# Designing a nanobody against a Bacteroidota four-helix bundle

The surface this nanobody covers is mostly helical: a patch of methionines and other nonpolar side chains, bordered by small polar residues and a few charges. It belongs to a four-helix bundle protein from Bacteroidota.

Target: MKIDRPYEQLPVWKNLMEFVKMIYMVTSTFPPDEKEGITRKLRNSVTDIPVFIASGVSSRISIDSKPFLQQASSALMQTETLLLISMHLSIIQASEFESFQNQILVLNDELQQLIIRIDRKFN

Starting nanobody: QVQLQESGGGLVQAGGSLRLSCAASEHISSNYFLGWFRQAPGKEREFVAAILLALDSTYYADSVKGRFTISRDNAKRTQYLQMSSLKPEDTAVYYCAAYNDTDSPYEPENYNYWGQGTQVTVSS

Folding the sequences together gives this model.
């Protein structure tokens, strides 16, 4: 029986799981020479995002959640940077990058709103 | 269960054009690759083209780049393979396929759903 964790109830979580799957699907088209290069870096970076959220929201949101959510936001920006590099290397098209960037904008906004809520509640 | 049906195959002169259609029996989620493969007699099924639905990203085998274009009509649950500048080497049975996982879209063994195939014959 699967146990539902508190972080799975966050609105950002569903969007993030879909984003992670999409990064895996797109990187499956990357040149084989990048398997240990940008493919690996992208997959590591994008999977760190939900891992940091889970670490910060394991039972309930508290002041201790904030550093983990900041780490999640940092991993999201690292993912965007690696996608930008992929576009500059002609591994992905500009339209693909723009679509990912739009998704990242939404995800980052959701993370920042959680951080703001923590600041208001615990300051 | 998704069922796929190809149509539009036939005989065409070298240098000619042909459009293949692939109709799906039900809506296919945006988390799918939709692909085209082909098989000439005595050869293995080979990758031709794919589209990742969520991004409308298209991918082509080197042998068909610039000559073939994959597209879709979501309202009709149909994808198309527009083939132009056809060569005798393009003669094959063409299959459409669908797959929603994270393995490579270039390998036929990763595709879960397949059509019955449509014959394309290019005469010289």
């Amino acid at each position: 029986m699967k146990i539902d964790r508190p972080y799975e109830q966050l609105p950002v979580w569903k969007n993030l799981m879909e984003f992670v799957k999409m990064i895996y699907m797109v990187t499956s088209t990357f040149p084989p020479d990048e398997k240990e290069g940008i493919t690996r870096k992208l997959r590591n970076s994008v999977t760190d995002i939900p891992v940091f959220i889970a670490s910060g929201v394991s039972s309930r949101i508290s002041i201790d959640s904030k550093p983990f959510l900041q780490q999640a936001s940092s991993a999201l920006m690292q993912t965007e940077t690696l996608l930008l590099i992929s576009m500059h290397l002609s591994i992905i098209q500009a339209s693909e990058f723009e679509s990912f960037q739009n998704q990242i904008l939404v995800l980052n906004d959701e993370l920042q709103q959680l951080i703001i809520r923590i600041d208001r509640k615990f300051n | 269960q998704v069922q796929l049906q190809e149509s539009g195959g036939g005989l065409v002169q070298a240098g000619g054009s042909l459009r293949l259609s692939c109709a799906a029996s039900e809506h296919i989620s945006s988390n799918y690759f939709l692909g085209w493969f082909r098989q000439a007699p005595g050869k293995e099924r080979e990758f031709v083209a794919a589209i990742l639905l969520a991004l409308d990203s298209t991918y082509y085998a080197d042998s068909v780049k610039g000559r073939f274009t994959i597209s879709r009509d979501n309202a009709k649950r149909t994808q198309y393979l527009q083939m132009s500048s056809l060569k005798p080497e393009d003669t094959a049975v063409y299959y459409c396929a669908a797959y929603n996982d994270t393995d490579s879209p270039y390998e036929p063994e990763n595709y879960n759903y397949w059509g019955q195939g449509t014959q394309v014959t290019v005469s010289s």

All structures and outcomes here come from a prediction model, with nothing measured at the bench. Numbering is sequential along each chain, rather than by an antibody scheme. Every change is made in the binder and judged against the baseline, the best design so far.

## Y to S at position 32

Binder Y32, in CDR1, only grazes target M25. With serine, the design ranks worse. S32 still grazes M25, but binder L52 and A54 lose their packing on the target methionines, despite new contacts elsewhere. The ring may help position the neighboring loop.

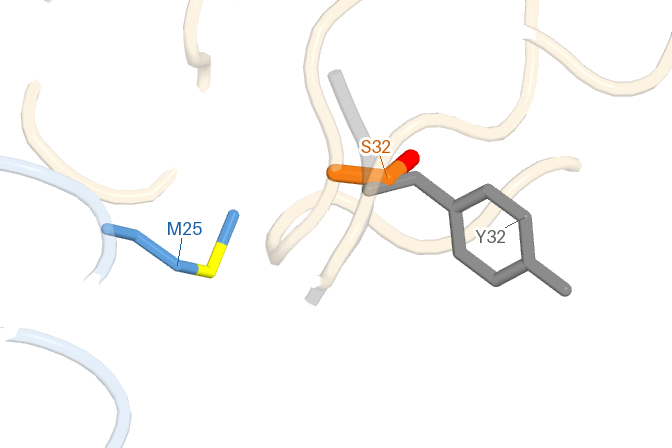
Y to S at position 32 beside target M25, with the old side chain gray, the new one orange and target residues blue. In every panel, a dashed line is a polar contact in that particular model; the text follows the consensus of the predictions, so the two can differ.

## S to D at position 104

Binder S104, in CDR3, brushes target S28. Aspartate is predicted to destabilize the complex severely, leaving no reliable pose. A charge may be hard to accommodate here, though such a faint contact explains little.

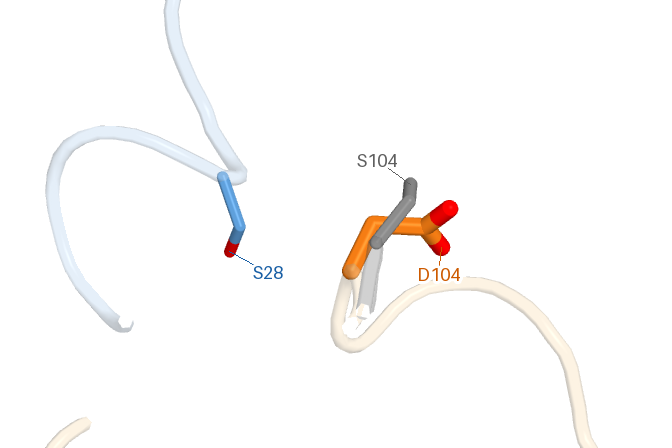
S to D at position 104, near target S28.

## N to L at position 31, Y to F at 32, Y to V at 59

Binder N31 skims target M22 and M25, Y32 skims M25, and Y59 in CDR2 packs on T29 and hydrogen-bonds to E96. The design ranks about level and is not kept. L31 packs on target E18 and M22, F32 still skims M25, and V59 holds only T29. Added packing may offset lost hydrogen bonds.

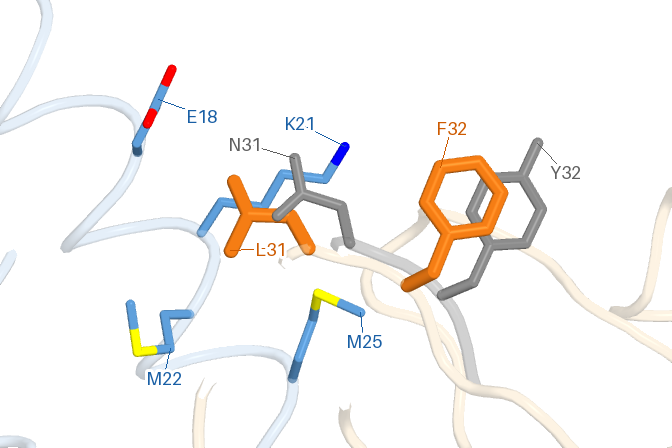
N to L at position 31 and Y to F at 32, with target E18, K21, M22 and M25.

## S to K at position 57, D to S at 103

Binder S57 hydrogen-bonds to target E96, while D103 hardly reaches S28. The pair is less likely to bind, by the model. K57 forms a salt bridge with E96 and S103 stays marginal, but binder Y59 loses its bond to E96. Lysine may simply displace a useful partner.

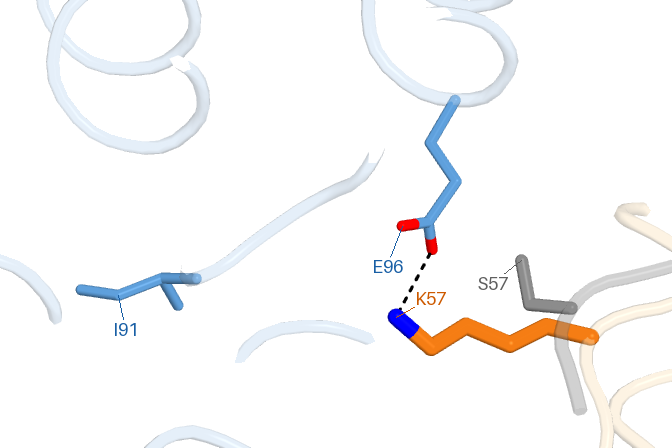
S to K at position 57, with target I91 and E96.

## L to F at position 55, D to F at 101, T to L at 102

Binder L55 lies against target M22 and F100, D101 grazes M25, and T102 rests on Y24. This design ranks far worse, and the model cannot place it confidently. Three larger side chains may crowd the interface, but none can be singled out.

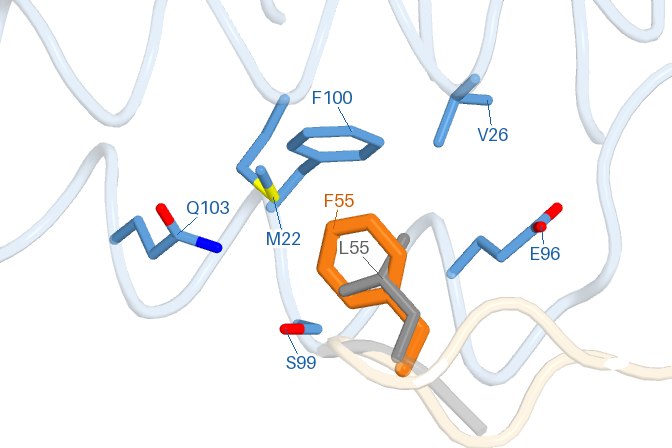
L to F at position 55, with target M22, E96, S99 and F100.

## F to L at position 33, Y to N at 106

Binder F33 covers target M25 and T29, and Y106 packs on T29 while hydrogen-bonding to its backbone. Predicted binding becomes much less likely, with no dependable pose. Removing both rings probably strips away too much of the packing around T29.

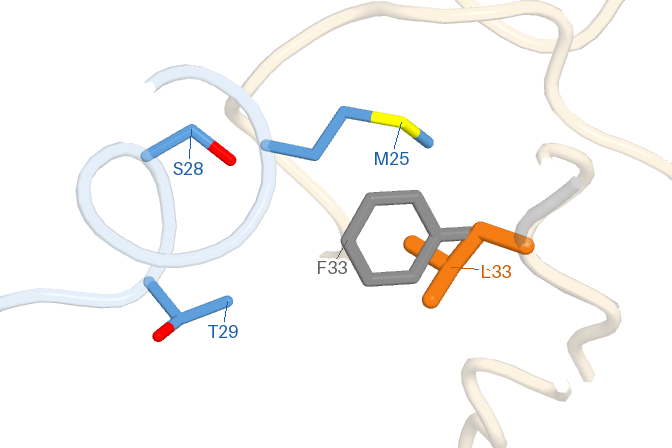
F to L at position 33, overlaid on the baseline pose, with target M25, S28 and T29.

## L to I at position 55, S to T at 57, T to F at 102

Binder L55, S57 and T102 touch target M22 and F100, E96, and Y24, respectively. The changes are predicted to destabilize the complex greatly, and its geometry is uncertain. Branching near the CDR2 backbone or bulk at 102 could be responsible.

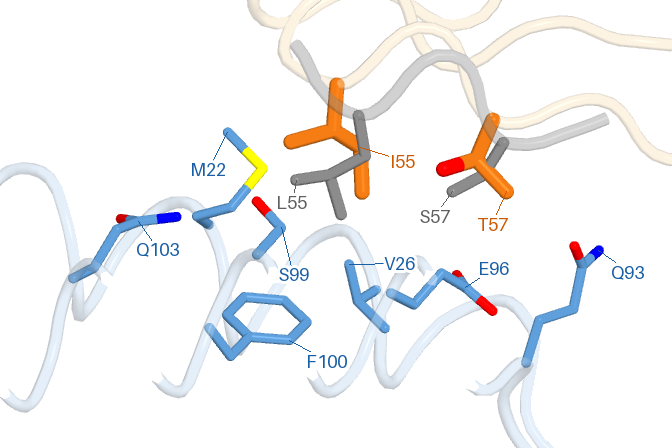
L to I at position 55 and S to T at 57, with target M22, E96 and F100.

## L to Y at position 55, S to N at 57

Binder L55 again starts against target M22 and F100, with S57 bonded to E96. The result ranks far worse and yields no trustworthy pose. Both replacements are larger, and may fit this edge poorly.

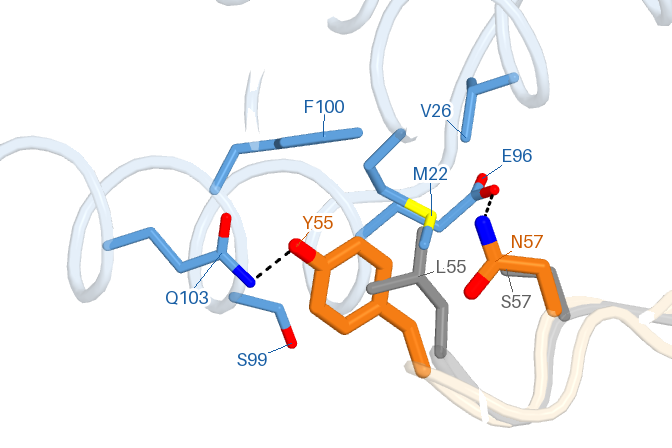
L to Y at position 55 and S to N at 57, with target M22, E96 and F100.

## Y to E at position 32

Binder Y32 has just its light touch on target M25. Glutamate makes binding far less likely, by the model, which settles on no convincing pose. Taken with serine and phenylalanine, this suggests a preference for a ring.

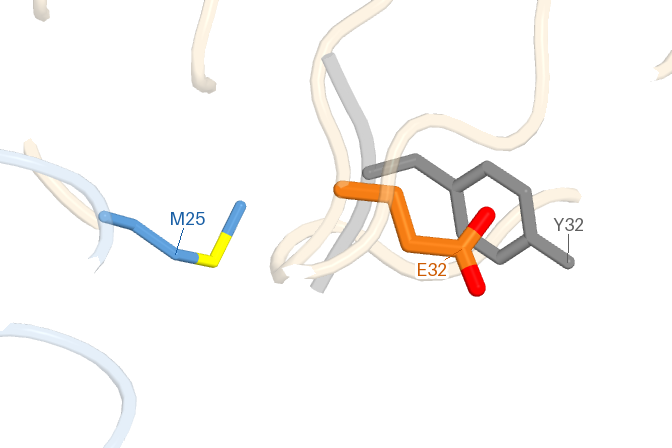
Y to E at position 32, beside target M25.

## Y to R at position 59, D to K at 103

Binder Y59 bridges target T29 and E96, and D103 brushes S28. The pair is predicted to stabilize the complex and becomes the baseline. R59 keeps the T29 packing, adds a hydrogen bond there and forms a salt bridge with E96. K103 gains a backbone hydrogen bond to S28, though binder L55 leaves target M22. Arginine's reach and charge seem well suited, but the two changes share the credit.

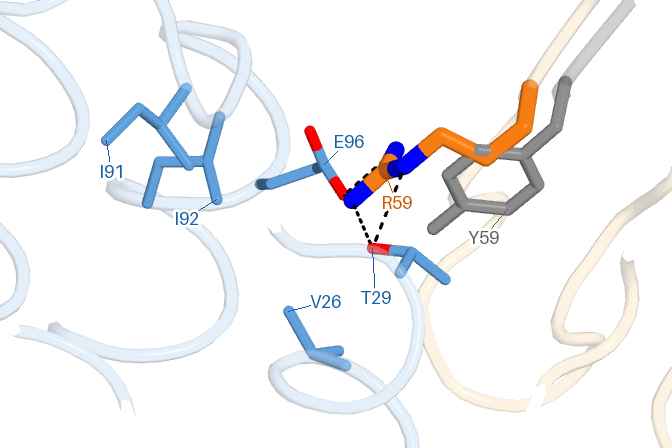
Y to R at position 59, with target T29 and E96.

## L to W at position 52, N to D at 100, Y to N at 106

Binder L52 packs on target M22 and M25, N100 now only grazes K21, and Y106 grips T29. The design ranks far worse. W52 extends its packing to target V26 and F100, but D100 and N106 make no lasting contact. Losing the tyrosine may outweigh the extra packing, or tryptophan may itself fit badly.

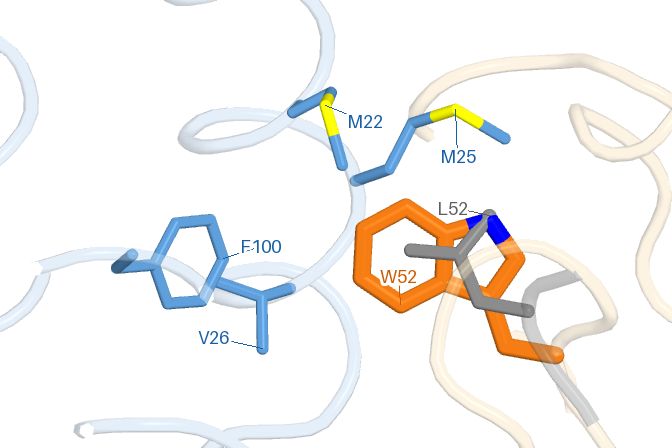
L to W at position 52, with target M22, M25, V26 and F100.

## L to R at position 52, S to D at 57, R to M at 59

Binder L52 sits on the target methionines, S57 bonds to E96, and R59 links E96 with T29. The model finds this design much less likely to bind and gives no secure pose. Plausibly, it buries a charge in the nonpolar patch while confronting E96 with an acid and removing its salt bridge.

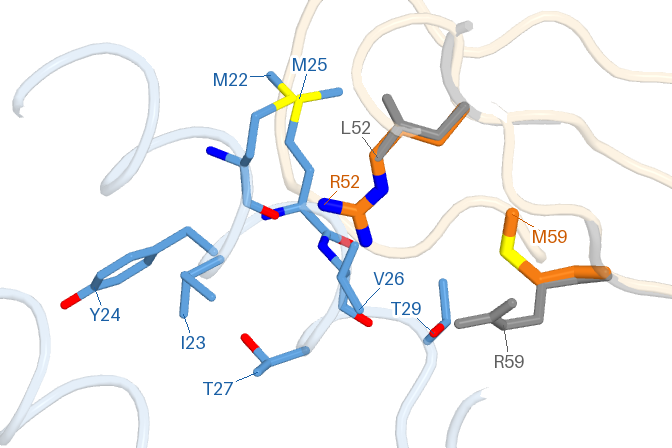
R to M at position 59 and L to R at 52, overlaid on the baseline pose, with target M22, M25 and T29.

## S to D at position 29, N to F at 31, P to I at 105

Binder S29 has no regular contact, N31 skims target E18, K21, M22 and M25, and P105 packs on T29. This design ranks better, so all three changes carry forward. D29 and F31 make no steady contact. I105 packs on target S28 and T29 and forms a backbone-to-backbone hydrogen bond with S28, while binder K103 loses its own. Unlike proline, isoleucine has a backbone NH to donate, a likely but unisolated contribution.

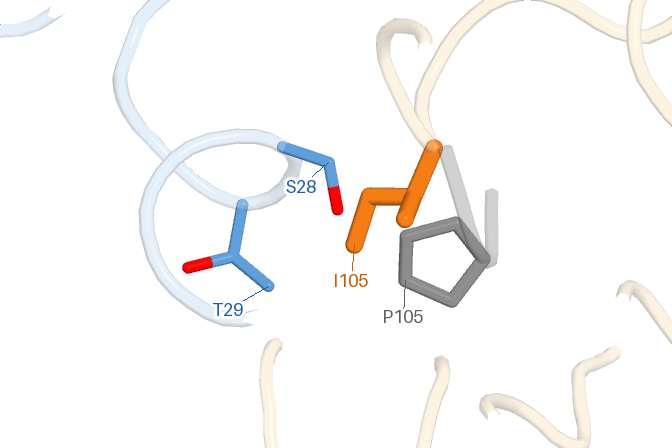
P to I at position 105, with target S28 and T29.

## R to I at position 59, T to W at 102, I to N at 105

Binder R59 holds target T29 and E96, and I105 holds S28 and T29. T102 packs on Y24 and M25, with a backbone hydrogen bond to R43. A large destabilization is predicted, without a credible pose. Lost charge pairing, added bulk and weaker packing could all contribute.

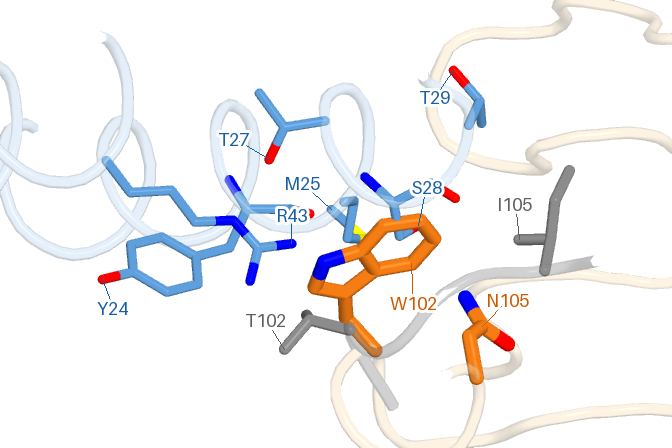
T to W at position 102 and I to N at 105, overlaid on the baseline pose, with target Y24, M25, S28, T29 and R43.

## L to Y at position 55

Binder L55 packs on target M22 and F100. Tyrosine alone ranks far worse. It keeps both contacts, adds target S99 and hydrogen-bonds to target Q103, yet binder Y32 and T102 lose M25, and L52 loses V26. The longer side chain may shift the binder off the central patch.

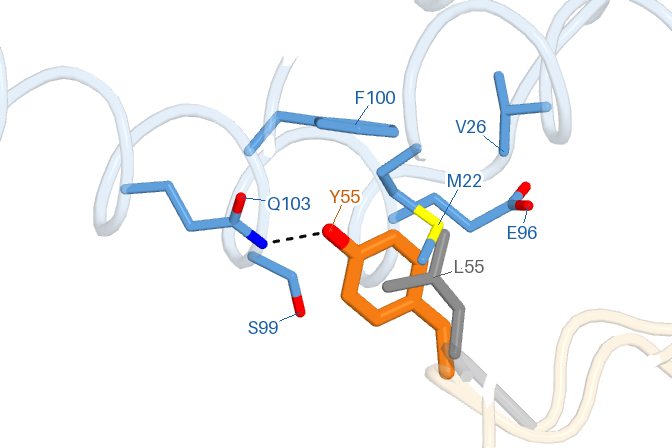
L to Y at position 55, with target M22, S99, F100 and Q103.

## R to Y at position 59, I to P at 105

Binder R59 pairs with target E96 and T29, and I105 with S28 and T29. Restoring the starting residues makes binding less likely, by the model. The salt bridge becomes a hydrogen bond, and position 105 loses S28. At least one of the two earlier changes therefore seems to matter.

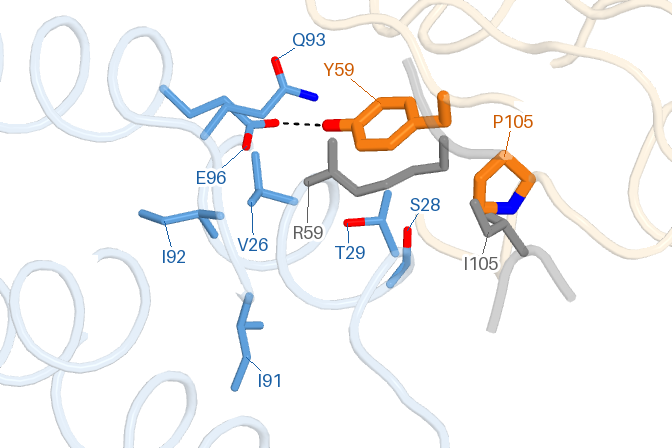
R to Y at position 59 and I to P at 105, with target S28, T29 and E96.

## L to F at position 55

Binder L55 rests on target M22 and F100. Phenylalanine leaves the ranking essentially unchanged, and the baseline stays. F55 adds packing on target E96 and S99, while binder A54 loses M22 and T102 loses M25. A ring evidently fits, which points to the hydroxyl as tyrosine's problem.

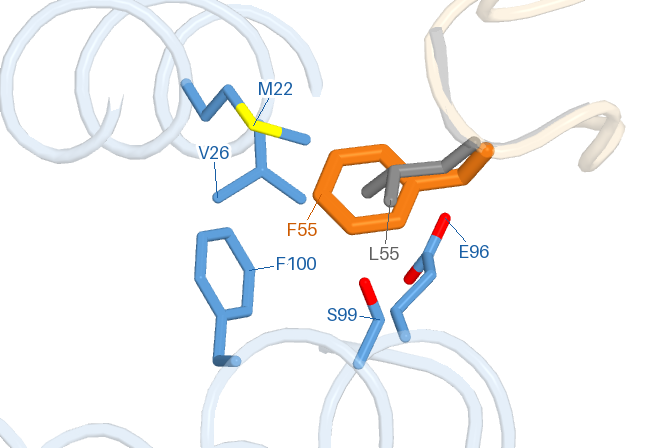
L to F at position 55, with target M22, V26, E96, S99 and F100.

## Y to L at position 99

Binder Y99, in CDR3, has no consistent contact with the target. Leucine is predicted to stabilize the complex and is kept. L99 makes no steady contact either, but binder T102 and K103 gain backbone hydrogen bonds to target S28. The effect is probably indirect, through the loop's shape.

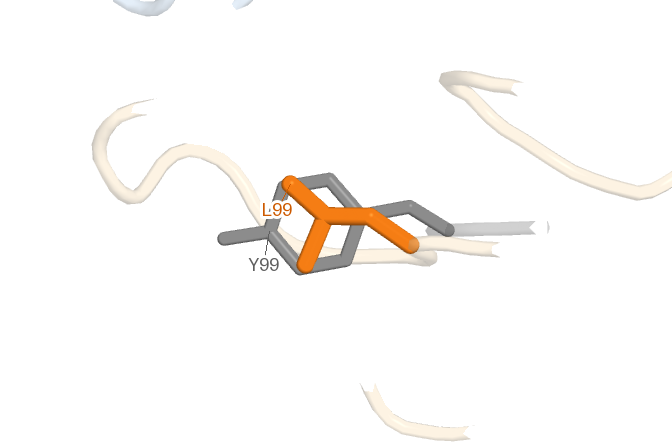
Y to L at position 99, with no target residue close enough to draw.

## What this target wants from a binder

That last design is the best overall, ranking far better than the start, with a confidently predicted interface. It carries D29, F31, R59, L99, K103 and I105.

Final nanobody: QVQLQESGGGLVQAGGSLRLSCAASEHIDSFYFLGWFRQAPGKEREFVAAILLALDSTRYADSVKGRFTISRDNAKRTQYLQMSSLKPEDTAVYYCAALNDTKSIYEPENYNYWGQGTQVTVSS

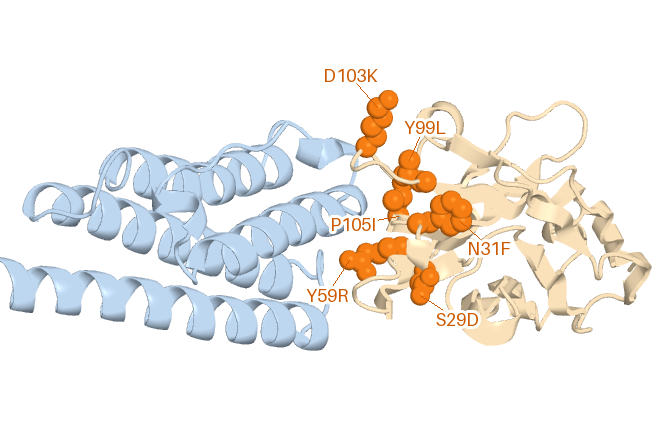
The final complex, with the target pale blue, the binder pale orange and the changed side chains as orange spheres.

The predictions favor nonpolar cover over target M22, M25, V26 and F100, supplied by binder F33, L52, A54 and L55. Position 55 accepts leucine or phenylalanine, and position 32 seems to need a ring.

At target E96, they favor a small hydrogen-bonding residue at binder position 57 and an arginine at 59 that also reaches target T29. Around target S28 and T29, they favor backbone hydrogen bonds from CDR3, packing from binder I105 and Y106, and leucine over tyrosine at 99 behind them.

The clearest things to avoid in the binder are serine or glutamate at 32, aspartate at 104 and tyrosine at 55. Enlarging T102 or replacing Y106 also fares badly, though only tested alongside other changes. In these models, a new contact is of little use when it comes at the expense of those already holding the central patch.